Substitutions in an antibody Fv against a DUF2147 protein

An arginine stands on a strand of the target, a DUF2147 domain-containing protein from Roseobacteraceae, and both chains of the starting antibody meet it. A heavy-chain tyrosine lies against it, while a light-chain aspartate pairs with its charge.

Target sequence: MIRIVATLALSLATTAVPAAAQDLLGGYFAFIGTADMHNSKGVRLTNFCGILQQDRANVHKFRIRQEYDEGDPWFTTLAARQKIAADCRIGAGSEYIRNAVLRGEERYVRVQVYGWGGVPEFVVVHEGAG

Starting Fv: VH: EVQLVESGGGLVQPGGSLRLSCAASGFTFRYSRMHWVRQAPGKGLEWVGAIFLVFGKTNYADSVKGRFTISADTSKNTAYLQMNSLRAEDTAVYYCARKTYGYFGQLKDYWGQGTLVTVSS VL: DIQMTQSPSSLSASVGDRVTITCRASQVIDVDLAWYQQKPGKAPKLLIYAANRLQSGVPSRFSGSGSGTDFTLTISSLQPEDFATYYCQQDLRSPYTFGQGTKVEIK

Predicted structure:
Amino acid sequence: MIRIVATLALSLATTAVPAAAQDLLGGYFAFIGTADMHNSKGVRLTNFCGILQQDRANVHKFRIRQEYDEGDPWFTTLAARQKIAADCRIGAGSEYIRNAVLRGEERYVRVQVYGWGGVPEFVVVHEGAG
Amino acid sequence: EVQLVESGGGLVQPGGSLRLSCAASGFTFRYSRMHWVRQAPGKGLEWVGAIFLVFGKTNYADSVKGRFTISADTSKNTAYLQMNSLRAEDTAVYYCARKTYGYFGQLKDYWGQGTLVTVSS
Amino acid sequence: DIQMTQSPSSLSASVGDRVTITCRASQVIDVDLAWYQQKPGKAPKLLIYAANRLQSGVPSRFSGSGSGTDFTLTISSLQPEDFATYYCQQDLRSPYTFGQGTKVEIK
């Protein structure tokens, strides 16, 4: 299956962080709910970072706000949201969130947005309730 | 305008109980993360616990775990701190605080004025 | 639990002095550190969040630096209204512990 080889190559390219330009731009809280676990065509998402991107797409593009979602100023465009799928990281002590979300469990998360000059480059995800 | 007002402080004997209230206004309460922080006379700040209203999840400092309970009533926009089995070392001004991110991603941090709890014979 | 240690516990300074206060975490907290100012009889006031981001309405003489475990609050030119007690707090994860505080007194 050619998909496996492409995924490996993409992950190596997306880990090159521009460390010299990296700033914390801010953060937001989000509820990762069932609506975030499917794309706009109803296909189940199996990638954690893709689910995070779908959450922002639901907020900004599809106007599907789950009761506990906050807005944000960084992910209003598709190009910006694609940065989430390209490079999302899980904060120390929060690694269990990845598997829980992939199992279909709903989670409240705290998202830190990093970049330069107000332009997002990657996110770091933490447990939001604790 | 965001306001947090604590009430319910007073004098109580060791082993007694007291319930503090934090009345909130000026924001959507049900999305709030509400914290309790205390300060003993002449001492520093000590985080007591929090309630994350989204799931009703609570967390506590070890010094109060099992004795204090945080709850909230969203119909009244009020958070509560139920303090049981009070000890002299629980004597403090108790603050409630709200932390959230604003529309532009900045941290917003609001505090009440505090309410004094004195635990004494 | 993450322990937060401030230094010094107190200091005396004159108006116009440059003041530095340090805060050390017992574990890595990346940039999840806040600085508060508290005056007697008042609730704490947030000065700095995320280690180095200035809160709205806070004068630019206040600045923060550091990441990981070692953090510094700097007041570049101390003003009369800056005599207060300062606290750091880690906000990475609960329990959201405070440092023990640093009292800045007038010399």
């Amino acid at each position: 299956m050619i998909r496996i080889v492409a995924t490996l190559a993409l992950s190596l390219a997306t880990t090159a962080v521009p460390a010299a330009a990296q700033d914390l731009l801010g953060g937001y809280f989000a509820f990762i709910g069932t609506a975030d676990m499917h794309n706009s065509k109803g296909v189940r998402l199996t990638n954690f970072c893709g689910i995070l991107q779908q959450d922002r797409a639901n907020v900004h593009k599809f106007r599907i706000r789950q009761e506990y979602d906050e807005g944000d100023p960084w992910f209003t465009t598709l190009a910006a949201r694609q940065k989430i799928a390209a490079d999302c990281r899980i904060g120390a002590g929060s690694e269990y969130i990845r598997n829980a979300v992939l199992r279909g469990e709903e989670r409240y998360v705290r998202v830190q947005v990093y970049g330069w000059g107000g332009v997002p480059e990657f996110v770091v995800v933490h447990e939001g309730a604790g | 305008e965001v306001q947090l007002v604590e009430s319910g402080g007073g004098l109580v004997q060791p082993g007694g109980s007291l319930r503090l209230s934090c009345a909130a206004s000026g924001f959507t309460f049900r999305y709030s993360r509400m914290h309790w922080v205390r300060q003993a006379p002449g001492k520093g700040l000590e985080w007591v616990g929090a309630i994350f209203l989204v799931f009703g999840k609570t967390n506590y400092a070890d010094s109060v775990k099992g004795r204090f309970t945080i709850s909230a009533d969203t119909s009244k926009n009020t958070a509560y701190l139920q303090m049981n089995s009070l000890r002299a070392e629980d004597t403090a001004v108790y603050y409630c605080a709200r932390k959230t991110y604003g529309y532009f991603g900045q941290l917003k941090d609001y505090w009440g004025q505090g309410t004094l709890v004195t635990v004494s014979s | 639990d993450i322990q937060m240690t401030q230094s010094p516990s107190s200091l005396s300074a004159s108006v116009g002095d440059r003041v530095t206060i340090t805060c050390r975490a017992s574990q890595v907290i990346d940039v999840d550190l806040a600085w508060y100012q508290q005056k007697p009889g008042k609730a704490p006031k947030l000065l700095i969040y995320a280690a180095n981001r200035l809160q709205s309405g806070v004068p630019s003489r206040f600045s923060g630096s550091g990441s990981g475990t070692d953090f510094t609050l700097t007041i570049s030119s101390l003003q009369p209204e800056d005599f207060a007690t300062y606290y750091c707090q880690q906000d990475l994860r609960s329990p959201y512990t405070f440092g023990q505080g640093t009292k800045v007194e007038i010399k």

All structures and binding effects here are model predictions, so experiments might show something different. Residues are numbered sequentially along each chain, not by an antibody scheme. Each mutant is built on the best design so far, called the parent.

1. Light-chain Asp30Glu/Asp32Asn/Ser94Val is, by the model's reckoning, a stronger binder than the starting parent. The longer Glu30 reaches the backbone of target Ala92 with a new hydrogen bond. Light-chain Asn32 trades the salt bridge with target Arg110 for a hydrogen bond and keeps the one to Gln112, while light-chain Val94 loses serine's bonds to target Gly130. No single substitution can take the credit, and all three are carried forward.

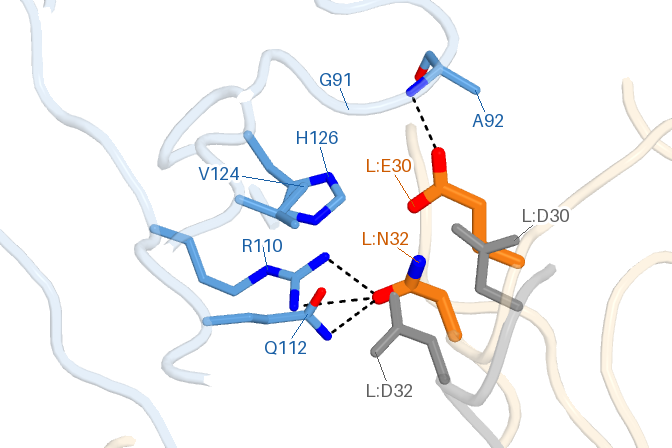
Light-chain Asp30Glu/Asp32Asn near target Ala92, Arg110 and Gln112, with old side chains gray, new ones orange and target residues blue. In every panel, a dashed line is a polar contact in that particular model; a bond that most other predictions lack is treated as absent in the text.

2. Light-chain Arg93Tyr loses heavily to the parent on predicted affinity. The CDR-L3 arginine only grazes target Ala92 and Gly93, whereas tyrosine hydrogen-bonds to the Ala92 backbone. These contacts do not explain the loss.

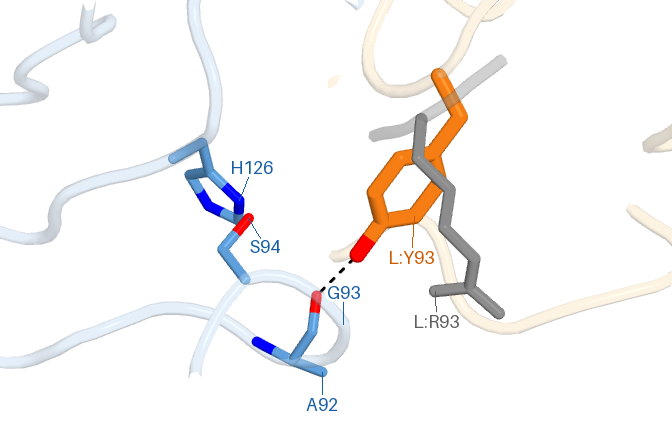
Light-chain Arg93Tyr beside target Ala92 and Gly93.

3. Heavy-chain Tyr101Gly with light-chain Ala50Lys/Tyr96Phe seems, in the model, to bind far less strongly than the parent. Heavy-chain Tyr101 lies across target Gly27, Tyr28, Phe29 and Arg110, while the two light-chain residues meet target Leu24 and, faintly, Gly130. The mutant cannot be placed reliably. Removing the CDR-H3 ring is a plausible cause, but it is not isolated.

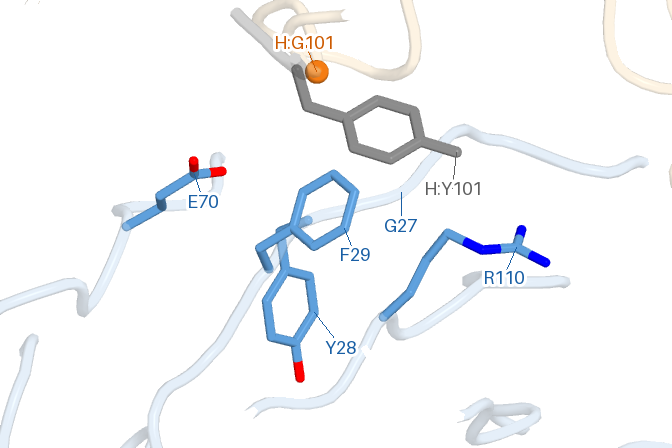
Heavy-chain Tyr101Gly, laid onto the parent's pose, near target Tyr28, Phe29 and Arg110.

4. Heavy-chain Arg30Tyr is computed to be as good a binder as the parent. A CDR-H1 salt bridge with target Glu67 gives way to a hydrogen bond, plus packing against Glu67 and Tyr68. The exchange appears even, and the arginine stays.

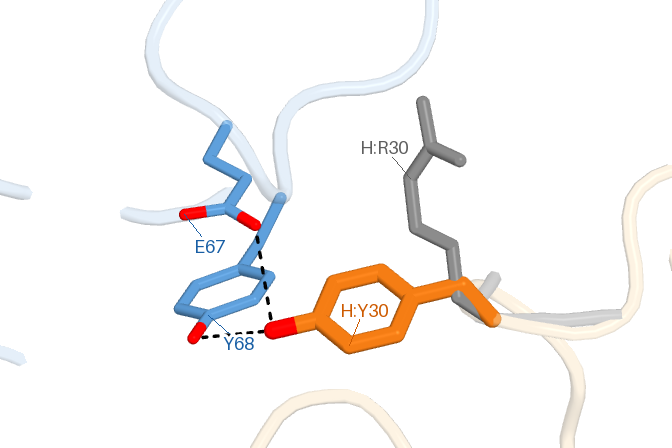
Heavy-chain Arg30Tyr near target Glu67 and Tyr68, with the parent laid onto the new pose.

5. Heavy-chain Phe55Ile wins against the parent on predicted affinity. The CDR-H2 phenylalanine rests on target Phe31 alone, while isoleucine also reaches Tyr108 and Ala129. A compact, branched side chain probably fits among these residues better than a flat ring. This mutant becomes the parent.

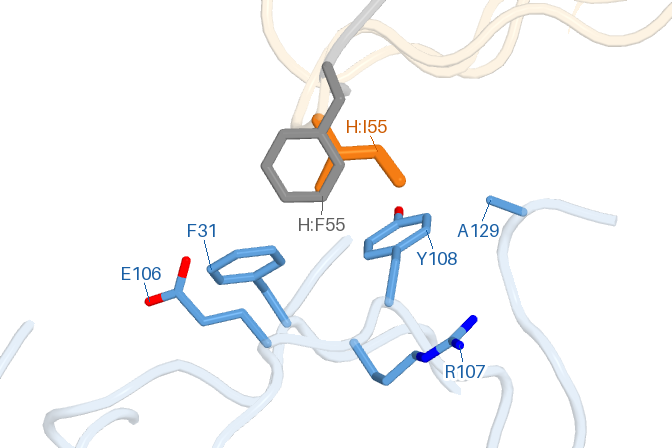
Heavy-chain Phe55Ile among target Phe31, Tyr108 and Ala129.

6. Light-chain Arg93Tyr, now on the new parent, is expected to bind less strongly. Tyrosine packs against target Ala92 and Gly93 and bonds to the Ala92 backbone, but light-chain Glu30 loses its hold on that alanine. The two may compete for one spot. New hydrogen bonds, from that glutamate to target His126 and from heavy-chain Tyr101 to target Arg110, apparently do not compensate.

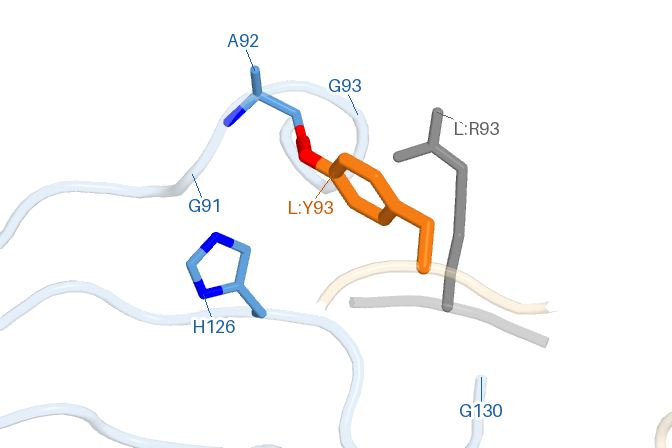
Light-chain Arg93Tyr near target Ala92, Gly93 and His126.

7. Heavy-chain Gly105Asn with light-chain Glu30Gln/Arg93Tyr is modelled as a far weaker binder than the parent. Heavy-chain Gly105 normally pairs backbone to backbone with target Gly27, and light-chain Glu30 holds target Gly91 and Ala92. No dependable pose emerges for the mutant. The tyrosine is already unfavorable alone, so the share of the other substitutions is unknown.

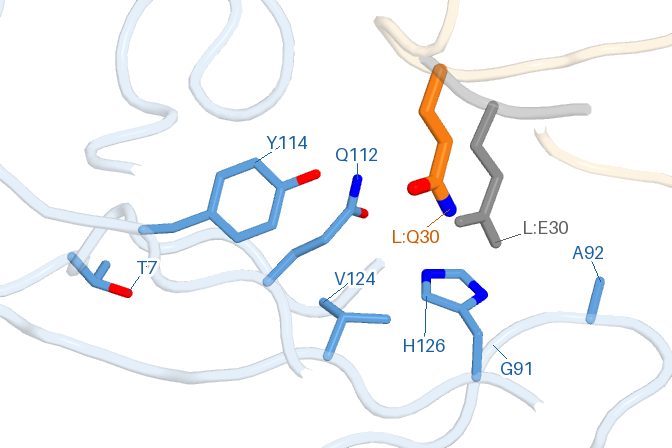
Light-chain Glu30Gln near target Gly91, Ala92 and His126.

8. Light-chain Asp91His loses to the parent on computed affinity. Both residues hydrogen-bond to target Arg110 through their backbone, so the contacts offer no explanation. Perhaps a negative charge near that arginine helps even without a salt bridge.

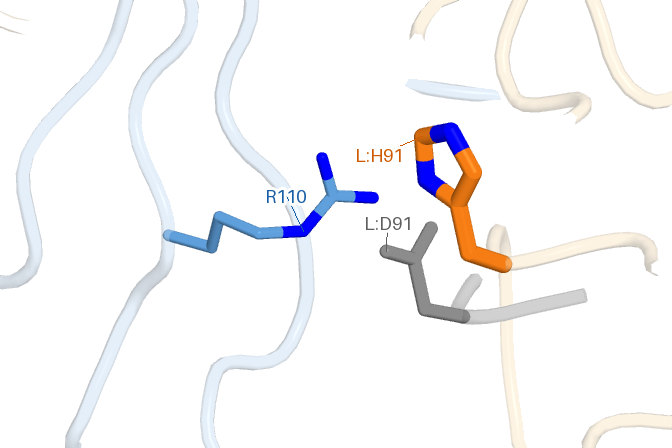
Light-chain Asp91His beside target Arg110.

9. Heavy-chain Phe27Ile is predicted to bind about as strongly as the parent. Neither side chain makes lasting contact with the target from this CDR-H1 position, and the parent is unchanged.

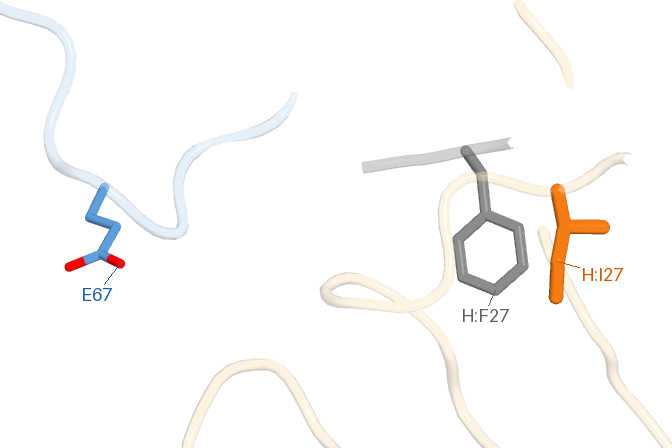
Heavy-chain Phe27Ile with target Glu67.

10. Heavy-chain Arg33Met is, by the model's reckoning, a much weaker binder than the parent. The CDR-H1 arginine lies against target Phe29 and hydrogen-bonds to Tyr108. Methionine does neither and merely brushes target Gly128, while heavy-chain Phe52 and Val54 also lose some packing. The site seems to need both arginine's reach and its polar tip.

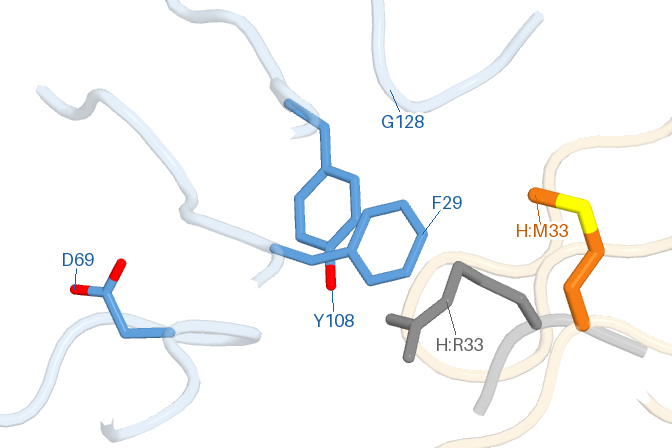
Heavy-chain Arg33Met among target Phe29, Tyr108 and Gly128.

11. Heavy-chain Phe52Leu/Asn59Thr with light-chain Tyr96Phe ties with the parent on predicted affinity. In CDR-H2, leucine keeps target Tyr108 but lets go of Gly128 and Ala129, and threonine loses a hydrogen bond to the Ala129 backbone. Possibly offsetting this, light-chain Phe96 packs against target Gly130 and heavy-chain Arg98 gains a salt bridge with target Asp69. None of the substitutions is kept.

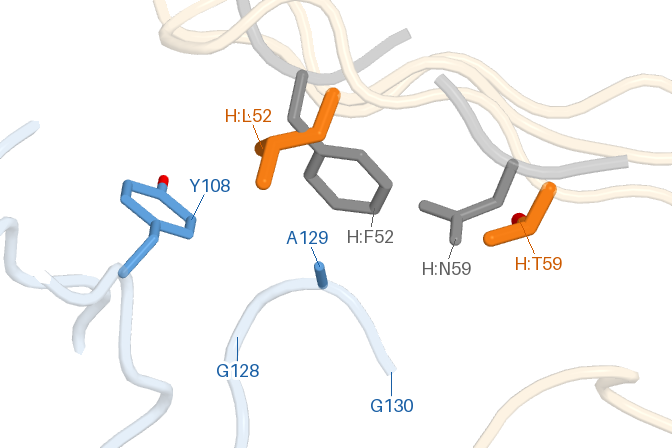
Heavy-chain Phe52Leu/Asn59Thr near target Tyr108, Gly128 and Ala129.

12. Heavy-chain Phe27Asn seems, in the model, to bind about as strongly as the parent. The position again has no stable target contact. Elsewhere, heavy-chain Tyr103 and Phe104 pick up target Asp72 and Pro73, while heavy-chain Phe52 and Tyr101 shed some packing. The parent stays.

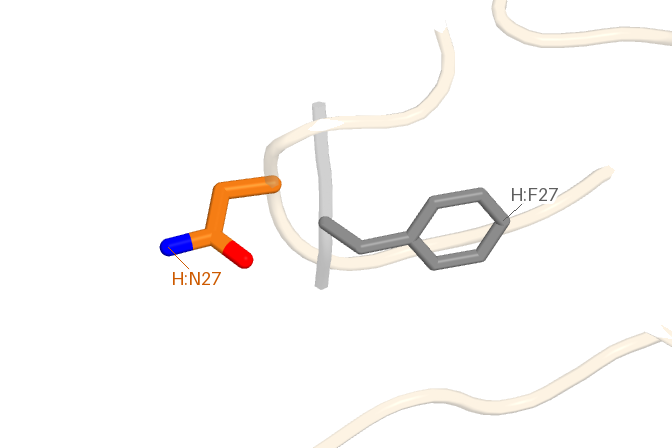
Heavy-chain Phe27Asn, with the parent laid onto the new pose and no target residue close enough to draw.

13. Heavy-chain Phe52Glu/Tyr101Asp with light-chain Ala50Leu is computed to be a far weaker binder than the parent. Carboxylates replace two rings that cover target Tyr108, Phe29 and nearby residues, and the side chain beside target Leu24 grows. The model finds no convincing pose. Burying charge on those surfaces is probably costly, though the three effects cannot be separated.

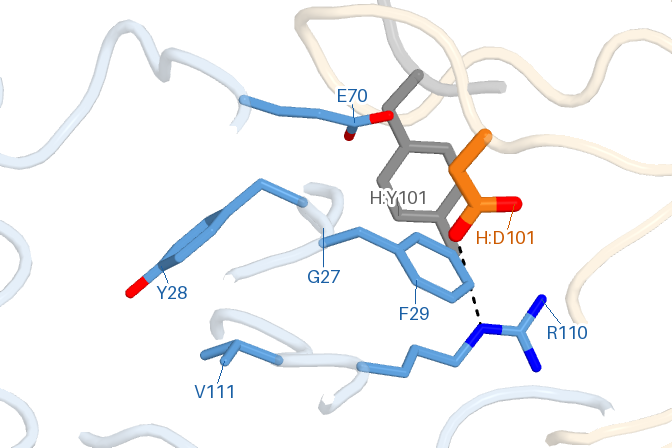
Heavy-chain Tyr101Asp near target Phe29, Glu70 and Arg110.

14. Light-chain Leu92Arg loses to the parent by a wide margin on predicted affinity. The CDR-L3 leucine sits loosely beside target Ala92, Arg110 and His126, and the mutant's placement is uncertain. A long, positive side chain may crowd this space and repel the target's arginine.

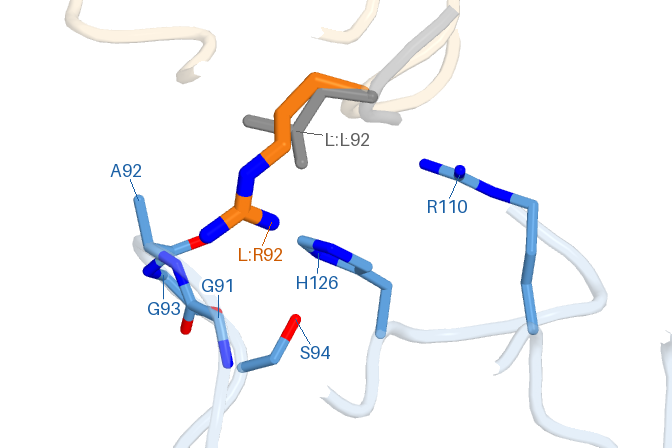
Light-chain Leu92Arg, laid onto the parent's pose, near target Ala92, Arg110 and His126.

15. Light-chain Tyr96Glu is expected to bind about as strongly as the parent. Tyrosine only skims target Gly130 and glutamate makes no lasting contact, so there seems little to lose. The tyrosine is retained.

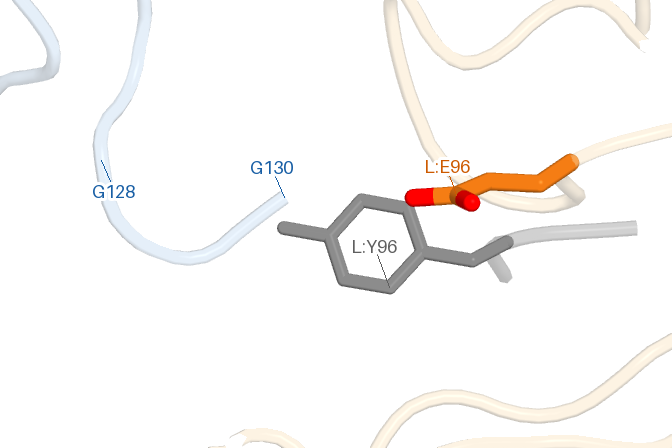
Light-chain Tyr96Glu near target Gly128 and Gly130.

16. Heavy-chain Phe52Leu alone is modelled as a weaker binder than the parent. Leucine again gives up target Gly128 and Ala129, and heavy-chain Ile55 slips off target Tyr108. The broad ring seems needed to span this patch, which suggests that the accompanying substitutions in mutant 11 made up for its loss.

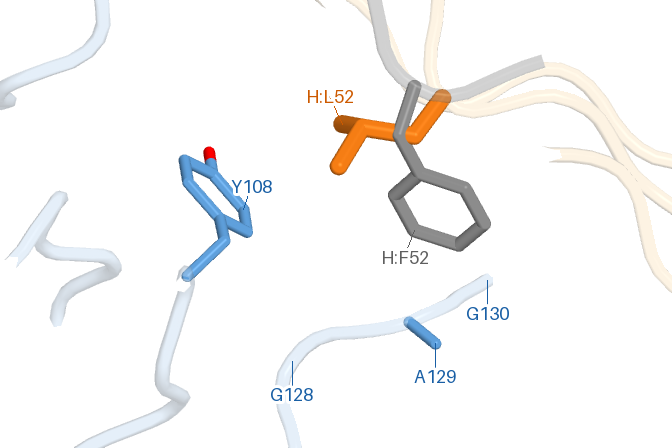
Heavy-chain Phe52Leu near target Tyr108, Gly128 and Ala129.

17. Light-chain Leu92Ile wins against the parent on predicted affinity and is kept. Branching closer to the backbone, isoleucine turns a glancing contact with target His126 into packing. Heavy-chain Tyr103 and Phe104 also engage target Asp72 and Pro73. Those contacts came with a tie in mutant 12, so the fit against the histidine is the likelier explanation.

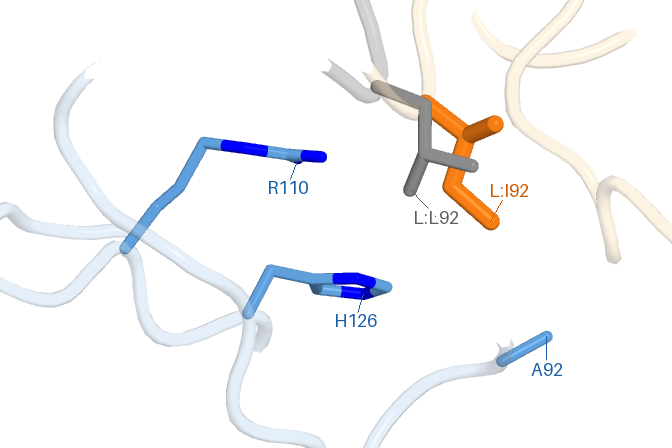
Light-chain Leu92Ile among target Ala92, Arg110 and His126.

The best design is mutant 17, which carries heavy-chain Phe55Ile and light-chain Asp30Glu/Asp32Asn/Leu92Ile/Ser94Val. It is predicted to bind far more strongly than the starting Fv, with a confidently modelled interface.

Final Fv: VH: EVQLVESGGGLVQPGGSLRLSCAASGFTFRYSRMHWVRQAPGKGLEWVGAIFLVIGKTNYADSVKGRFTISADTSKNTAYLQMNSLRAEDTAVYYCARKTYGYFGQLKDYWGQGTLVTVSS VL: DIQMTQSPSSLSASVGDRVTITCRASQVIEVNLAWYQQKPGKAPKLLIYAANRLQSGVPSRFSGSGSGTDFTLTISSLQPEDFATYYCQQDIRVPYTFGQGTKVEIK

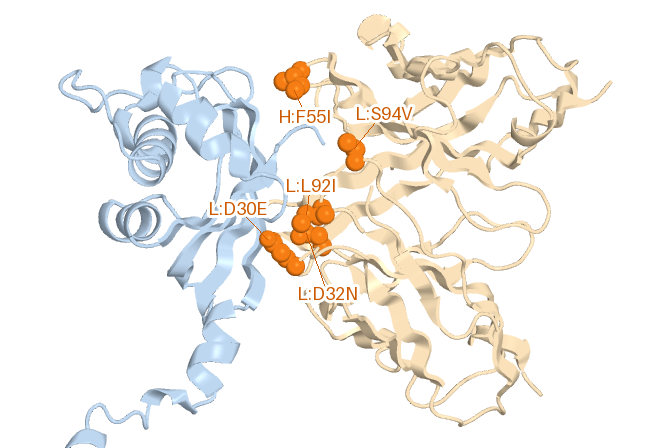
The final complex, with the target pale blue, the binder pale orange and side chains that differ from the start as orange spheres.

On the heavy chain, the predictions favor arginine at 33 to engage target Phe29 and Tyr108. Around target Tyr108 and Ala129, they favor a hydrophobic CDR-H2 cluster of a ring at 52, valine at 54 and isoleucine at 55. Heavy-chain Lys57 and Asn59 add hydrogen bonds to the target backbone, and the rings at 103 and 104 cover the target loop around Pro73.

On the light chain, they favor isoleucine at 92 against target His126, aspartate at 91 and arginine at 93. Glu30, Asn32 and Val94 are favored as a set. The first bonds to target Ala92, the second to Arg110 and Gln112, and the third meets Gly130 in the final model.

The predictions argue against arginine at light-chain 92, histidine at 91 and tyrosine at 93, even though that tyrosine adds contacts. They also disfavor methionine at heavy-chain 33 and leucine alone at 52. Replacing heavy-chain Tyr101 looks risky, though it is tested only in combinations. Heavy-chain 27 and 30 and light-chain 96 tolerate the single substitutions tried, with no predicted gain.